Substitutions in an antibody Fv against a stress-response A/B barrel protein

The target is a stress-response A/B barrel domain-containing protein from Schizophyllaceae.

Target sequence: MPVAHIITFKLKEDVDLPAARKLFERVYEFKEICKKPDGTTYVKAIRGGKQVTEGLLGQLAKGWEYAFLFAFEFTTDLEYFLLKDPEHQKFAADFRPLLADAIALTFEDRAFE

Starting Fv, numbered sequentially along each chain: VH: QVQLQESGPGLVAPSQSLSITCTVSGFSLTNAGVNWVRQPPGKGLEWLGMIYSDGNAAYNSALKSRLSISKDNSKSQVFLKMNSLHTDDTARYYCARRNRSGKAYWGQGTTLTVSS VL: DIVLTQSPASLSASVGETVTITCRASGNTGYALAWYQQKQGKSPQLLVYSADYLADGVPSRFSGSGSGTQYSLKINSLQPEDFGSYYCQHTHFSPKTFGGGTKLEIK

In silico complex, binder last:
Amino acid sequence: MPVAHIITFKLKEDVDLPAARKLFERVYEFKEICKKPDGTTYVKAIRGGKQVTEGLLGQLAKGWEYAFLFAFEFTTDLEYFLLKDPEHQKFAADFRPLLADAIALTFEDRAFE
Amino acid sequence: QVQLQESGPGLVAPSQSLSITCTVSGFSLTNAGVNWVRQPPGKGLEWLGMIYSDGNAAYNSALKSRLSISKDNSKSQVFLKMNSLHTDDTARYYCARRNRSGKAYWGQGTTLTVSS
Amino acid sequence: DIVLTQSPASLSASVGETVTITCRASGNTGYALAWYQQKQGKSPQLLVYSADYLADGVPSRFSGSGSGTQYSLKINSLQPEDFGSYYCQHTHFSPKTFGGGTKLEIK
């Protein structure tokens, strides 16, 4: 089950949080609305949230504010999601202007080499 | 107690340049951006531009060739400069800030008259 | 740049009536639309942000709605203090343009 994709980010200082939260809720629709050309869904899992700010957990975050984790069965599905999927493209056009900074990480479970 | 206050020259001749200062208190310019908005007499609000906490600025596209926004973080001051003034630039000029949670803070504004 | 078209440009209404002001955007604003009220001779005051969140201290007779390119401000049961000018502003990205305004007058 092979590929996880994590995006962590900070918002620009002038972003309205309620408006951003509405965009974050649209991410969870991807499991149902993101489809390959043959009509099949391919986003297997989505988790996301605001970084916990209290105590050690907040200190370890080094100022990152939010994260989303996505799971895909194949790397080619992730590539389609990022480059071709029209629902992701619409979302990205709304989301990208909000970002002060972001990091994306991609890995297969237990692949340490 | 976030406060913003504008100060400027009041009256300026056409073709000259304008400098308006926004002095802020209750927050740091290293943590928040400031917007500039003007309102010609009897007309609507026009966004002029803003300066972000990191010092980058964005401008109204129609005016950007004549506008410059800068700041001095240690003095808690933001500067609006406009070149090549026209009588159409006569307006009340505001500086303003919004935070992420929908609080908005506006100065009282300062009037600029551009006249011979 | 996003162009915001407000309708109507002016409106006459009586105390107790319900009115709706609309704001149409030339492109998607991502719910980041604000409404301001401005009384004669005063600075603008925020009423609504993020399309439908009331700013602190704003009476519940005000409500915002909309998404994408279509937004509305509704004022239920108008009070004498509600007369003035209203502006929408998009805040999703720069330039953060304003609508042309709506003047609300007492009939």

All structures and changes in binding described here are computed, not measured.

In the first trial the binder is altered by heavy Arg98His, in CDR-H3, and its predicted grip on the target stays as it was. Arginine forms a salt bridge with target Asp16, whereas histidine hydrogen bonds to the backbone of target Glu13 and rests against Asp14. The exchange seems roughly even, and the starting design remains the parent, the best so far on which each trial builds.

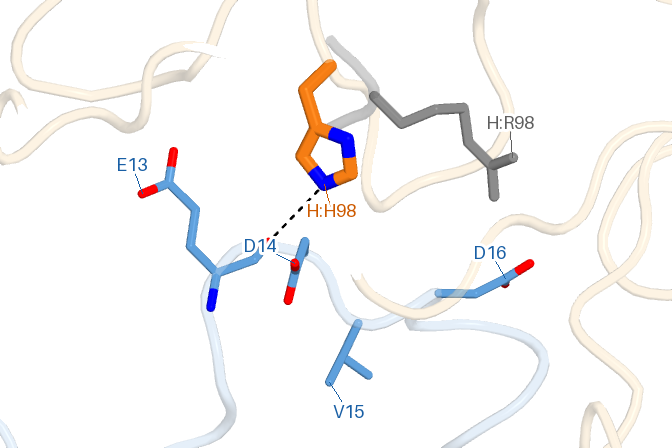
Heavy Arg98His near target Glu13, Asp14 and Asp16, with the old side chain gray, the new one orange and target residues blue. Dashes in these pictures mark polar contacts in a single prediction; the text counts only contacts that most of the models share.

In the heavy Ser53Gly variant, the modelled interaction is strengthened. This CDR-H2 serine hydrogen bonds to target Glu13, and glycine makes no consistent contact in this model. Heavy Tyr52, however, now meets target Lys12, and light Tyr49 meets target Asp16. Removing the side chain may let the Fv settle better against this target loop. The variant becomes the parent.

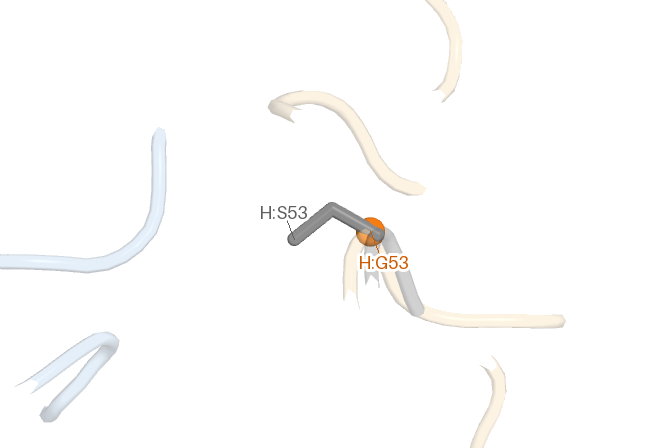
Heavy Ser53Gly, with the old binder laid onto the new pose.

Carrying heavy Ser101Glu, the modelled complex appears about as stable as the parent. The CDR-H3 serine only grazes target Leu17; glutamate lies against it and forms a salt bridge with target Arg21. The new contacts from the previous trial disappear, perhaps cancelling the benefit. Serine stays.

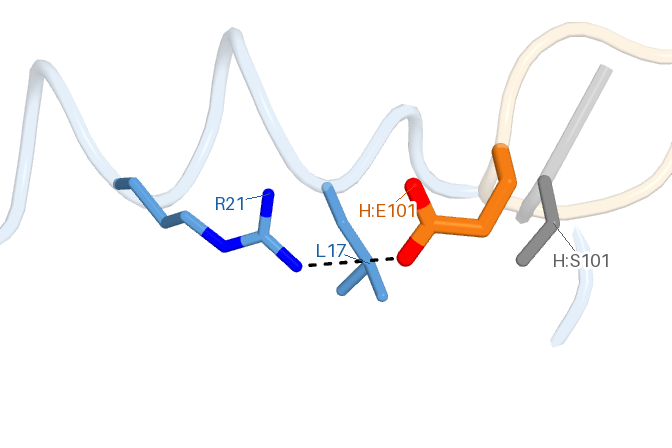
Heavy Ser101Glu with target Leu17 and Arg21.

With light Ser50Asp, the binder is expected to attach far less firmly. This CDR-L2 serine sits against target Pro18 and Ala19, hydrogen bonding to Asp16 and the Ala19 backbone. The variant cannot be placed reliably, but a carboxylate so close to target Asp16 would plausibly be repelled. The parent is kept.

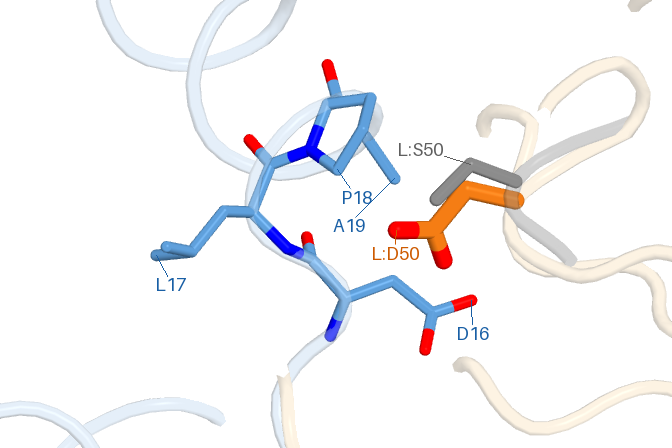
Light Ser50Asp laid onto the parent's pose, with target Asp16, Pro18 and Ala19.

Introduced into the parent, light His92Tyr produces a predicted loss in binding. The CDR-L3 histidine hydrogen bonds to the backbone of target Asp94 and touches Leu98. Tyrosine does both and also leans on Asp94, so the local contacts do not explain the loss, although the larger ring may shift the fit elsewhere. Histidine stays.

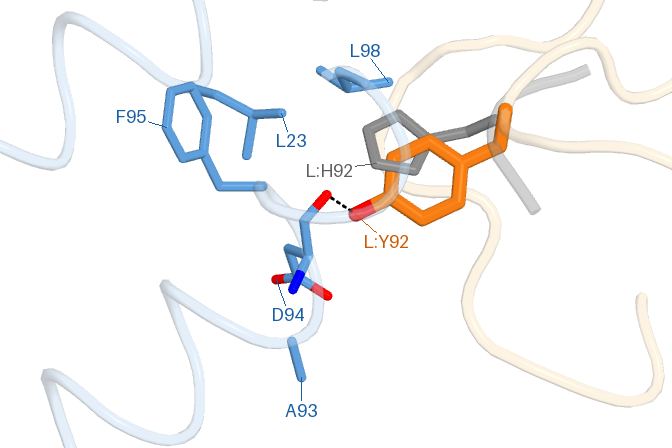
Light His92Tyr with target Asp94 and Leu98.

The next trial combines heavy Arg98Gln and Asn99Arg with light Tyr53Arg and Phe93Leu, and the result is predicted to be a far looser binder. In the parent, heavy Arg98 pairs with target Asp16, and heavy Asn99 skims target Glu13 and Asp14. The rings of light Tyr53 and Phe93 cover target Pro18 and Pro97, respectively. With no dependable model of the variant and everything changed together, no single substitution can be blamed. None is kept.

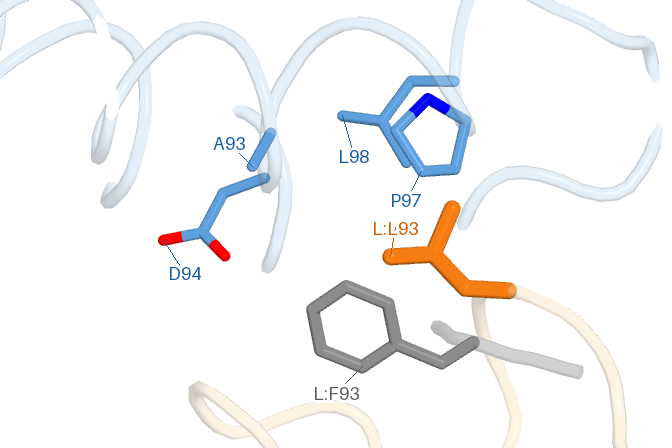
Light Phe93Leu laid onto the parent's pose, with target Asp94, Pro97 and Leu98.

The binder is next altered by heavy Arg100Thr, which greatly loosens its predicted grip. This CDR-H3 arginine runs alongside target Leu11, Glu13, Val15 and Leu17, hydrogen bonds to the backbone of Leu11 and Lys12, and forms a salt bridge with Glu65. The variant has no convincing placement, presumably because threonine lacks both the reach and the charge. Arginine stays.

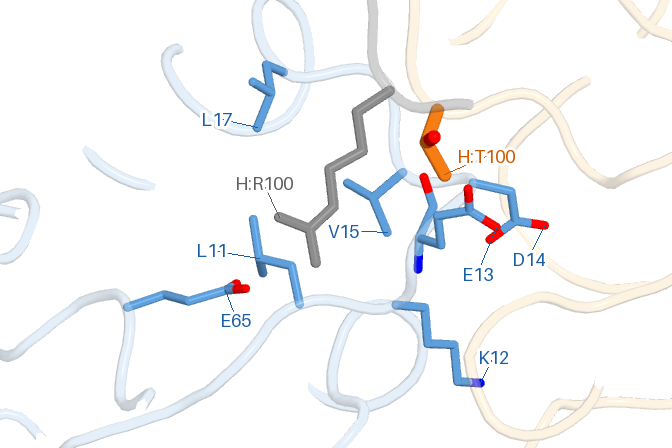
Heavy Arg100Thr laid onto the parent's pose, with target Leu11, Lys12, Leu17 and Glu65.

In the light His92Ile variant, the computed interaction is greatly weakened. Isoleucine still touches target Leu98 but loses the hydrogen bond to the Asp94 backbone. That bond probably matters, though tyrosine kept it and still fell short, so shape seems to count too. The parent is unchanged.

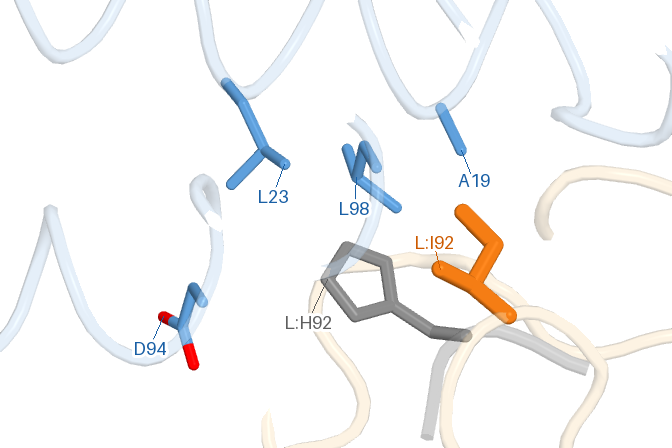
Light His92Ile with target Asp94 and Leu98.

Carrying light Ala32Phe, the modelled complex appears far more stable than the parent. The CDR-L1 alanine hardly reaches target Asp16 and Ala19, while the phenyl ring nestles against Ala19, Leu23 and Leu98. It probably fills a vacant hydrophobic patch between the target's helices, and burying that surface would outweigh the hydrogen bonds that light Ser50 loses to target Asp16. This becomes the parent.

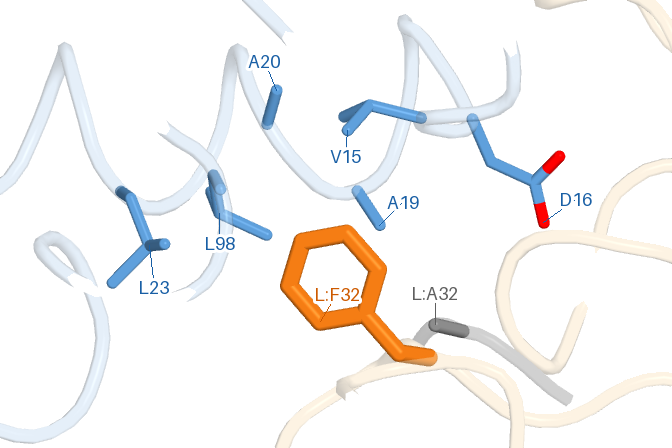
Light Ala32Phe with target Ala19, Leu23 and Leu98.

With heavy Gly33Arg, the binder is expected to attach much less firmly. The CDR-H1 glycine lies just at the edge of target Glu13. Arginine gains a salt bridge with target Asp14 but comes close to the positive charge of Lys12, and a backbone hydrogen bond that heavy Gly53 makes to target Glu13 in this parent is lost. Repulsion and crowding are the likely costs. Glycine stays.

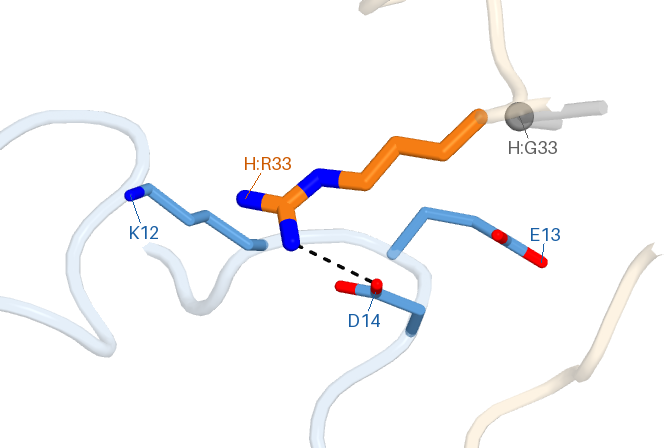
Heavy Gly33Arg with target Lys12, Glu13 and Asp14.

Introduced together, heavy Gly33Ser and Gly53Met with light His92Phe and Phe93Leu produce a predicted loss in binding. Both new heavy side chains press against target Glu13, and light Leu93 sits closer to target Pro97. Light Phe92 spreads over target Asp94, Pro97 and Leu98 but cannot make histidine's hydrogen bond, and heavy Arg100 loses some of its packing. The missing bond is a plausible contributor, though it is not isolated here. The parent is kept.

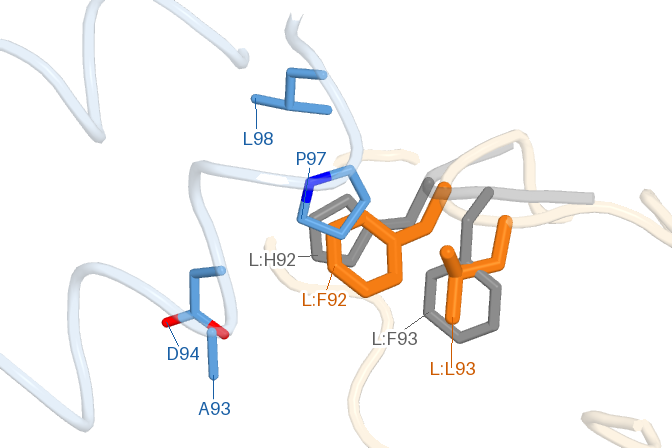
Light His92Phe and Phe93Leu with target Asp94, Pro97 and Leu98.

When heavy Tyr52Trp is evaluated, the result is predicted to be about as tight a binder as the parent. Either ring lies against target Lys12, and tryptophan adds a hydrogen bond to Asp14. Light Phe32 meanwhile slips off target Leu23, which may offset the addition. Tyrosine stays.

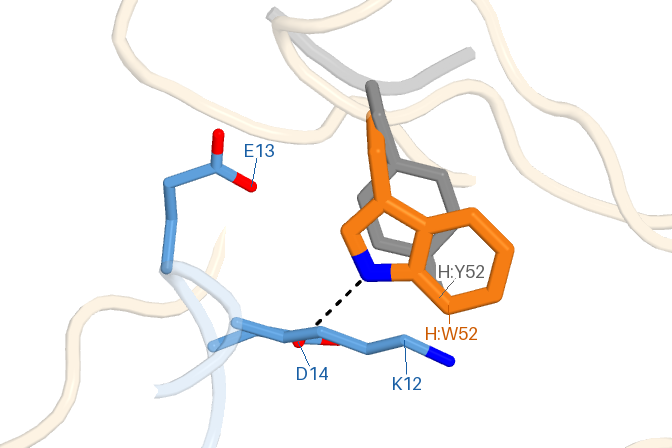
Heavy Tyr52Trp with target Lys12 and Asp14.

Altering the binder by heavy Arg98Tyr loosens its predicted grip. Tyrosine touches and hydrogen bonds to target Asp16 in place of the salt bridge. Lost charge is unlikely to be the whole reason, since histidine was tolerated in the starting design; the larger ring may also fit less well. Arginine stays.

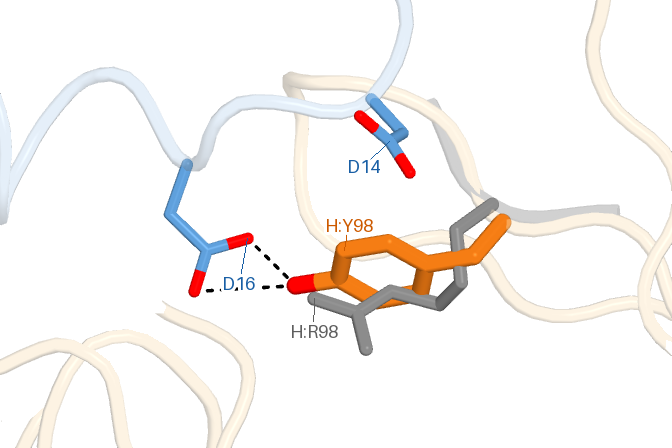
Heavy Arg98Tyr with target Asp14 and Asp16.

In the variant with heavy Gly33Ser alone, the modelled interaction is preserved. Serine only brushes target Glu13 and Asp14, so there seems to be room for a small side chain but little to gain from it. This also suggests that serine was not by itself behind the earlier combined loss. The parent is unchanged.

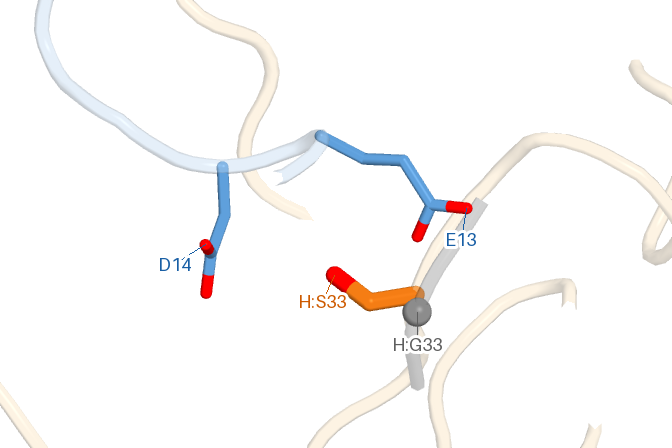
Heavy Gly33Ser with target Glu13 and Asp14.

Carrying heavy Arg100Val, the modelled complex appears far less stable than the parent. Valine keeps only the contact with target Leu17, giving up the backbone hydrogen bonds and the salt bridge to Glu65. Together with the threonine result, this argues that a short, branched side chain cannot do arginine's work. Arginine stays.

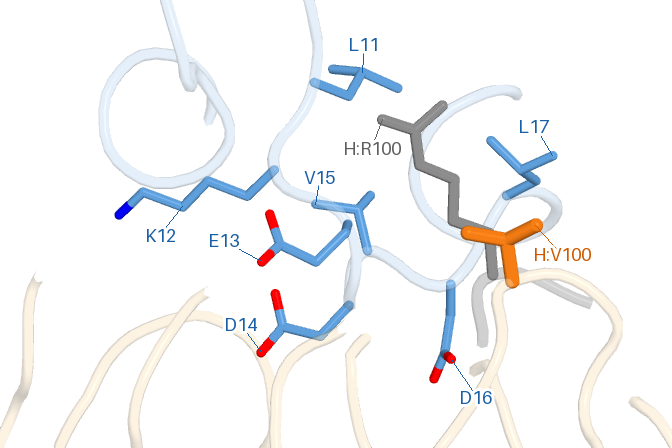
Heavy Arg100Val with target Leu11, Lys12, Val15 and Leu17.

With heavy Asn31Thr and light Gly30His, Tyr31Asp and Phe93Asn, the binder is expected to attach more firmly. Light His30 hydrogen bonds to target Asp94, where glycine had no steady partner. Light Asp31 trades tyrosine's contact with target Ala19 for a salt bridge to Lys22, which it still lies against. Light Asn93 closes on target Pro97, while heavy Thr31, like the asparagine, scarcely meets target Glu13. The new polar pairings in CDR-L1 are an attractive explanation, but no substitution is tested alone. All are carried into the new parent.

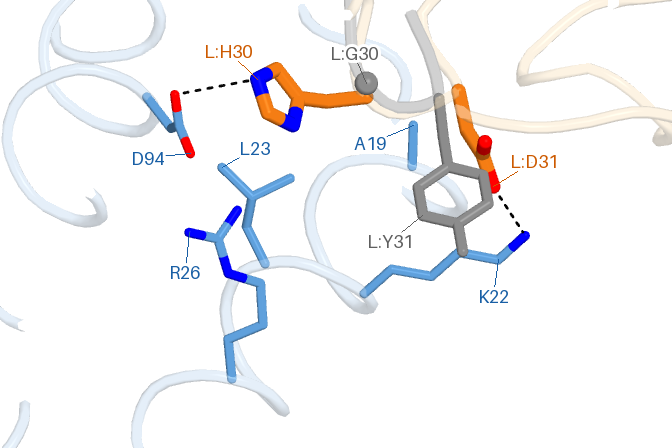
Light Tyr31Asp and Gly30His with target Ala19, Lys22 and Asp94.

Introduced into this parent, light Thr91Ile produces no net change in predicted binding. The CDR-L3 threonine is only marginally in contact with target Asp16, and isoleucine is similarly distant from Asp14 and Asp16. These acidic neighbours presumably offer a hydrophobic side chain little. Threonine stays.

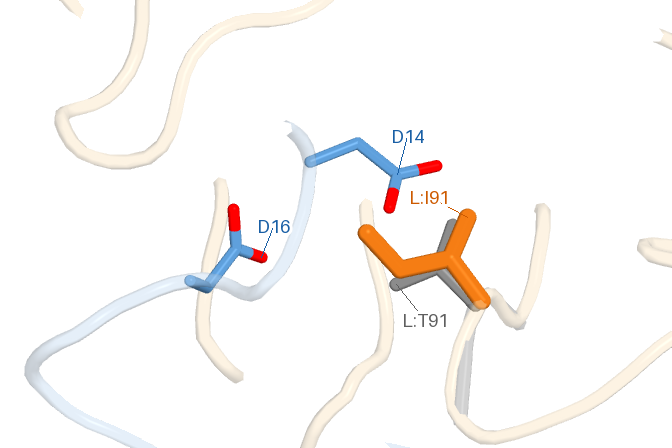
Light Thr91Ile with target Asp14 and Asp16.

The best design overall therefore carries heavy Asn31Thr and Ser53Gly with light Gly30His, Tyr31Asp, Ala32Phe and Phe93Asn. It is predicted to bind far better than the starting Fv, with a confidently modelled interface.

Final sequence: VH: QVQLQESGPGLVAPSQSLSITCTVSGFSLTTAGVNWVRQPPGKGLEWLGMIYGDGNAAYNSALKSRLSISKDNSKSQVFLKMNSLHTDDTARYYCARRNRSGKAYWGQGTTLTVSS VL: DIVLTQSPASLSASVGETVTITCRASGNTHDFLAWYQQKQGKSPQLLVYSADYLADGVPSRFSGSGSGTQYSLKINSLQPEDFGSYYCQHTHNSPKTFGGGTKLEIK

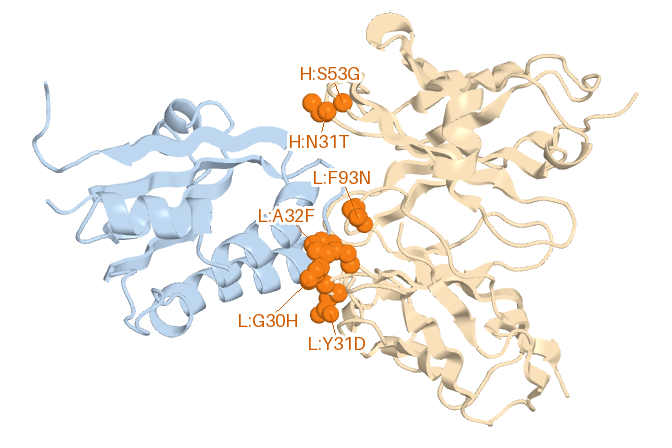
The final complex, with the target pale blue, the binder pale orange and side chains that differ from the start as orange spheres.

For this target, the predictions favor an interface built around heavy Arg100 and light Phe32. The long, positive arginine follows the target loop beside Leu11 and reaches Glu65. The phenyl ring covers the hydrophobic surface of target Val15, Ala19, Ala20, Leu23 and Leu98. Around them, the models favor a small, uncharged serine at light 50 and a histidine at light 92 that hydrogen bonds to the backbone of target Asp94. Heavy Arg98 pairs with target Asp16, though histidine also served in the starting design, and light Lys96, never varied, pairs with target Asp14. Heavy 52 accepts tyrosine or tryptophan, heavy 53 does better as glycine than serine, and heavy 33 seems best kept small. Light His30 and Asp31 complement target Asp94 and Lys22, but are supported only as part of a group.

The predictions argue against shortening heavy Arg100, putting an acid at light 50 or arginine at heavy 33, and replacing light His92 or heavy Arg98 with the bulkier or more hydrophobic residues tried. An added salt bridge or hydrogen bond is no guarantee of better predicted binding, and the largest gain comes from filling a hydrophobic gap.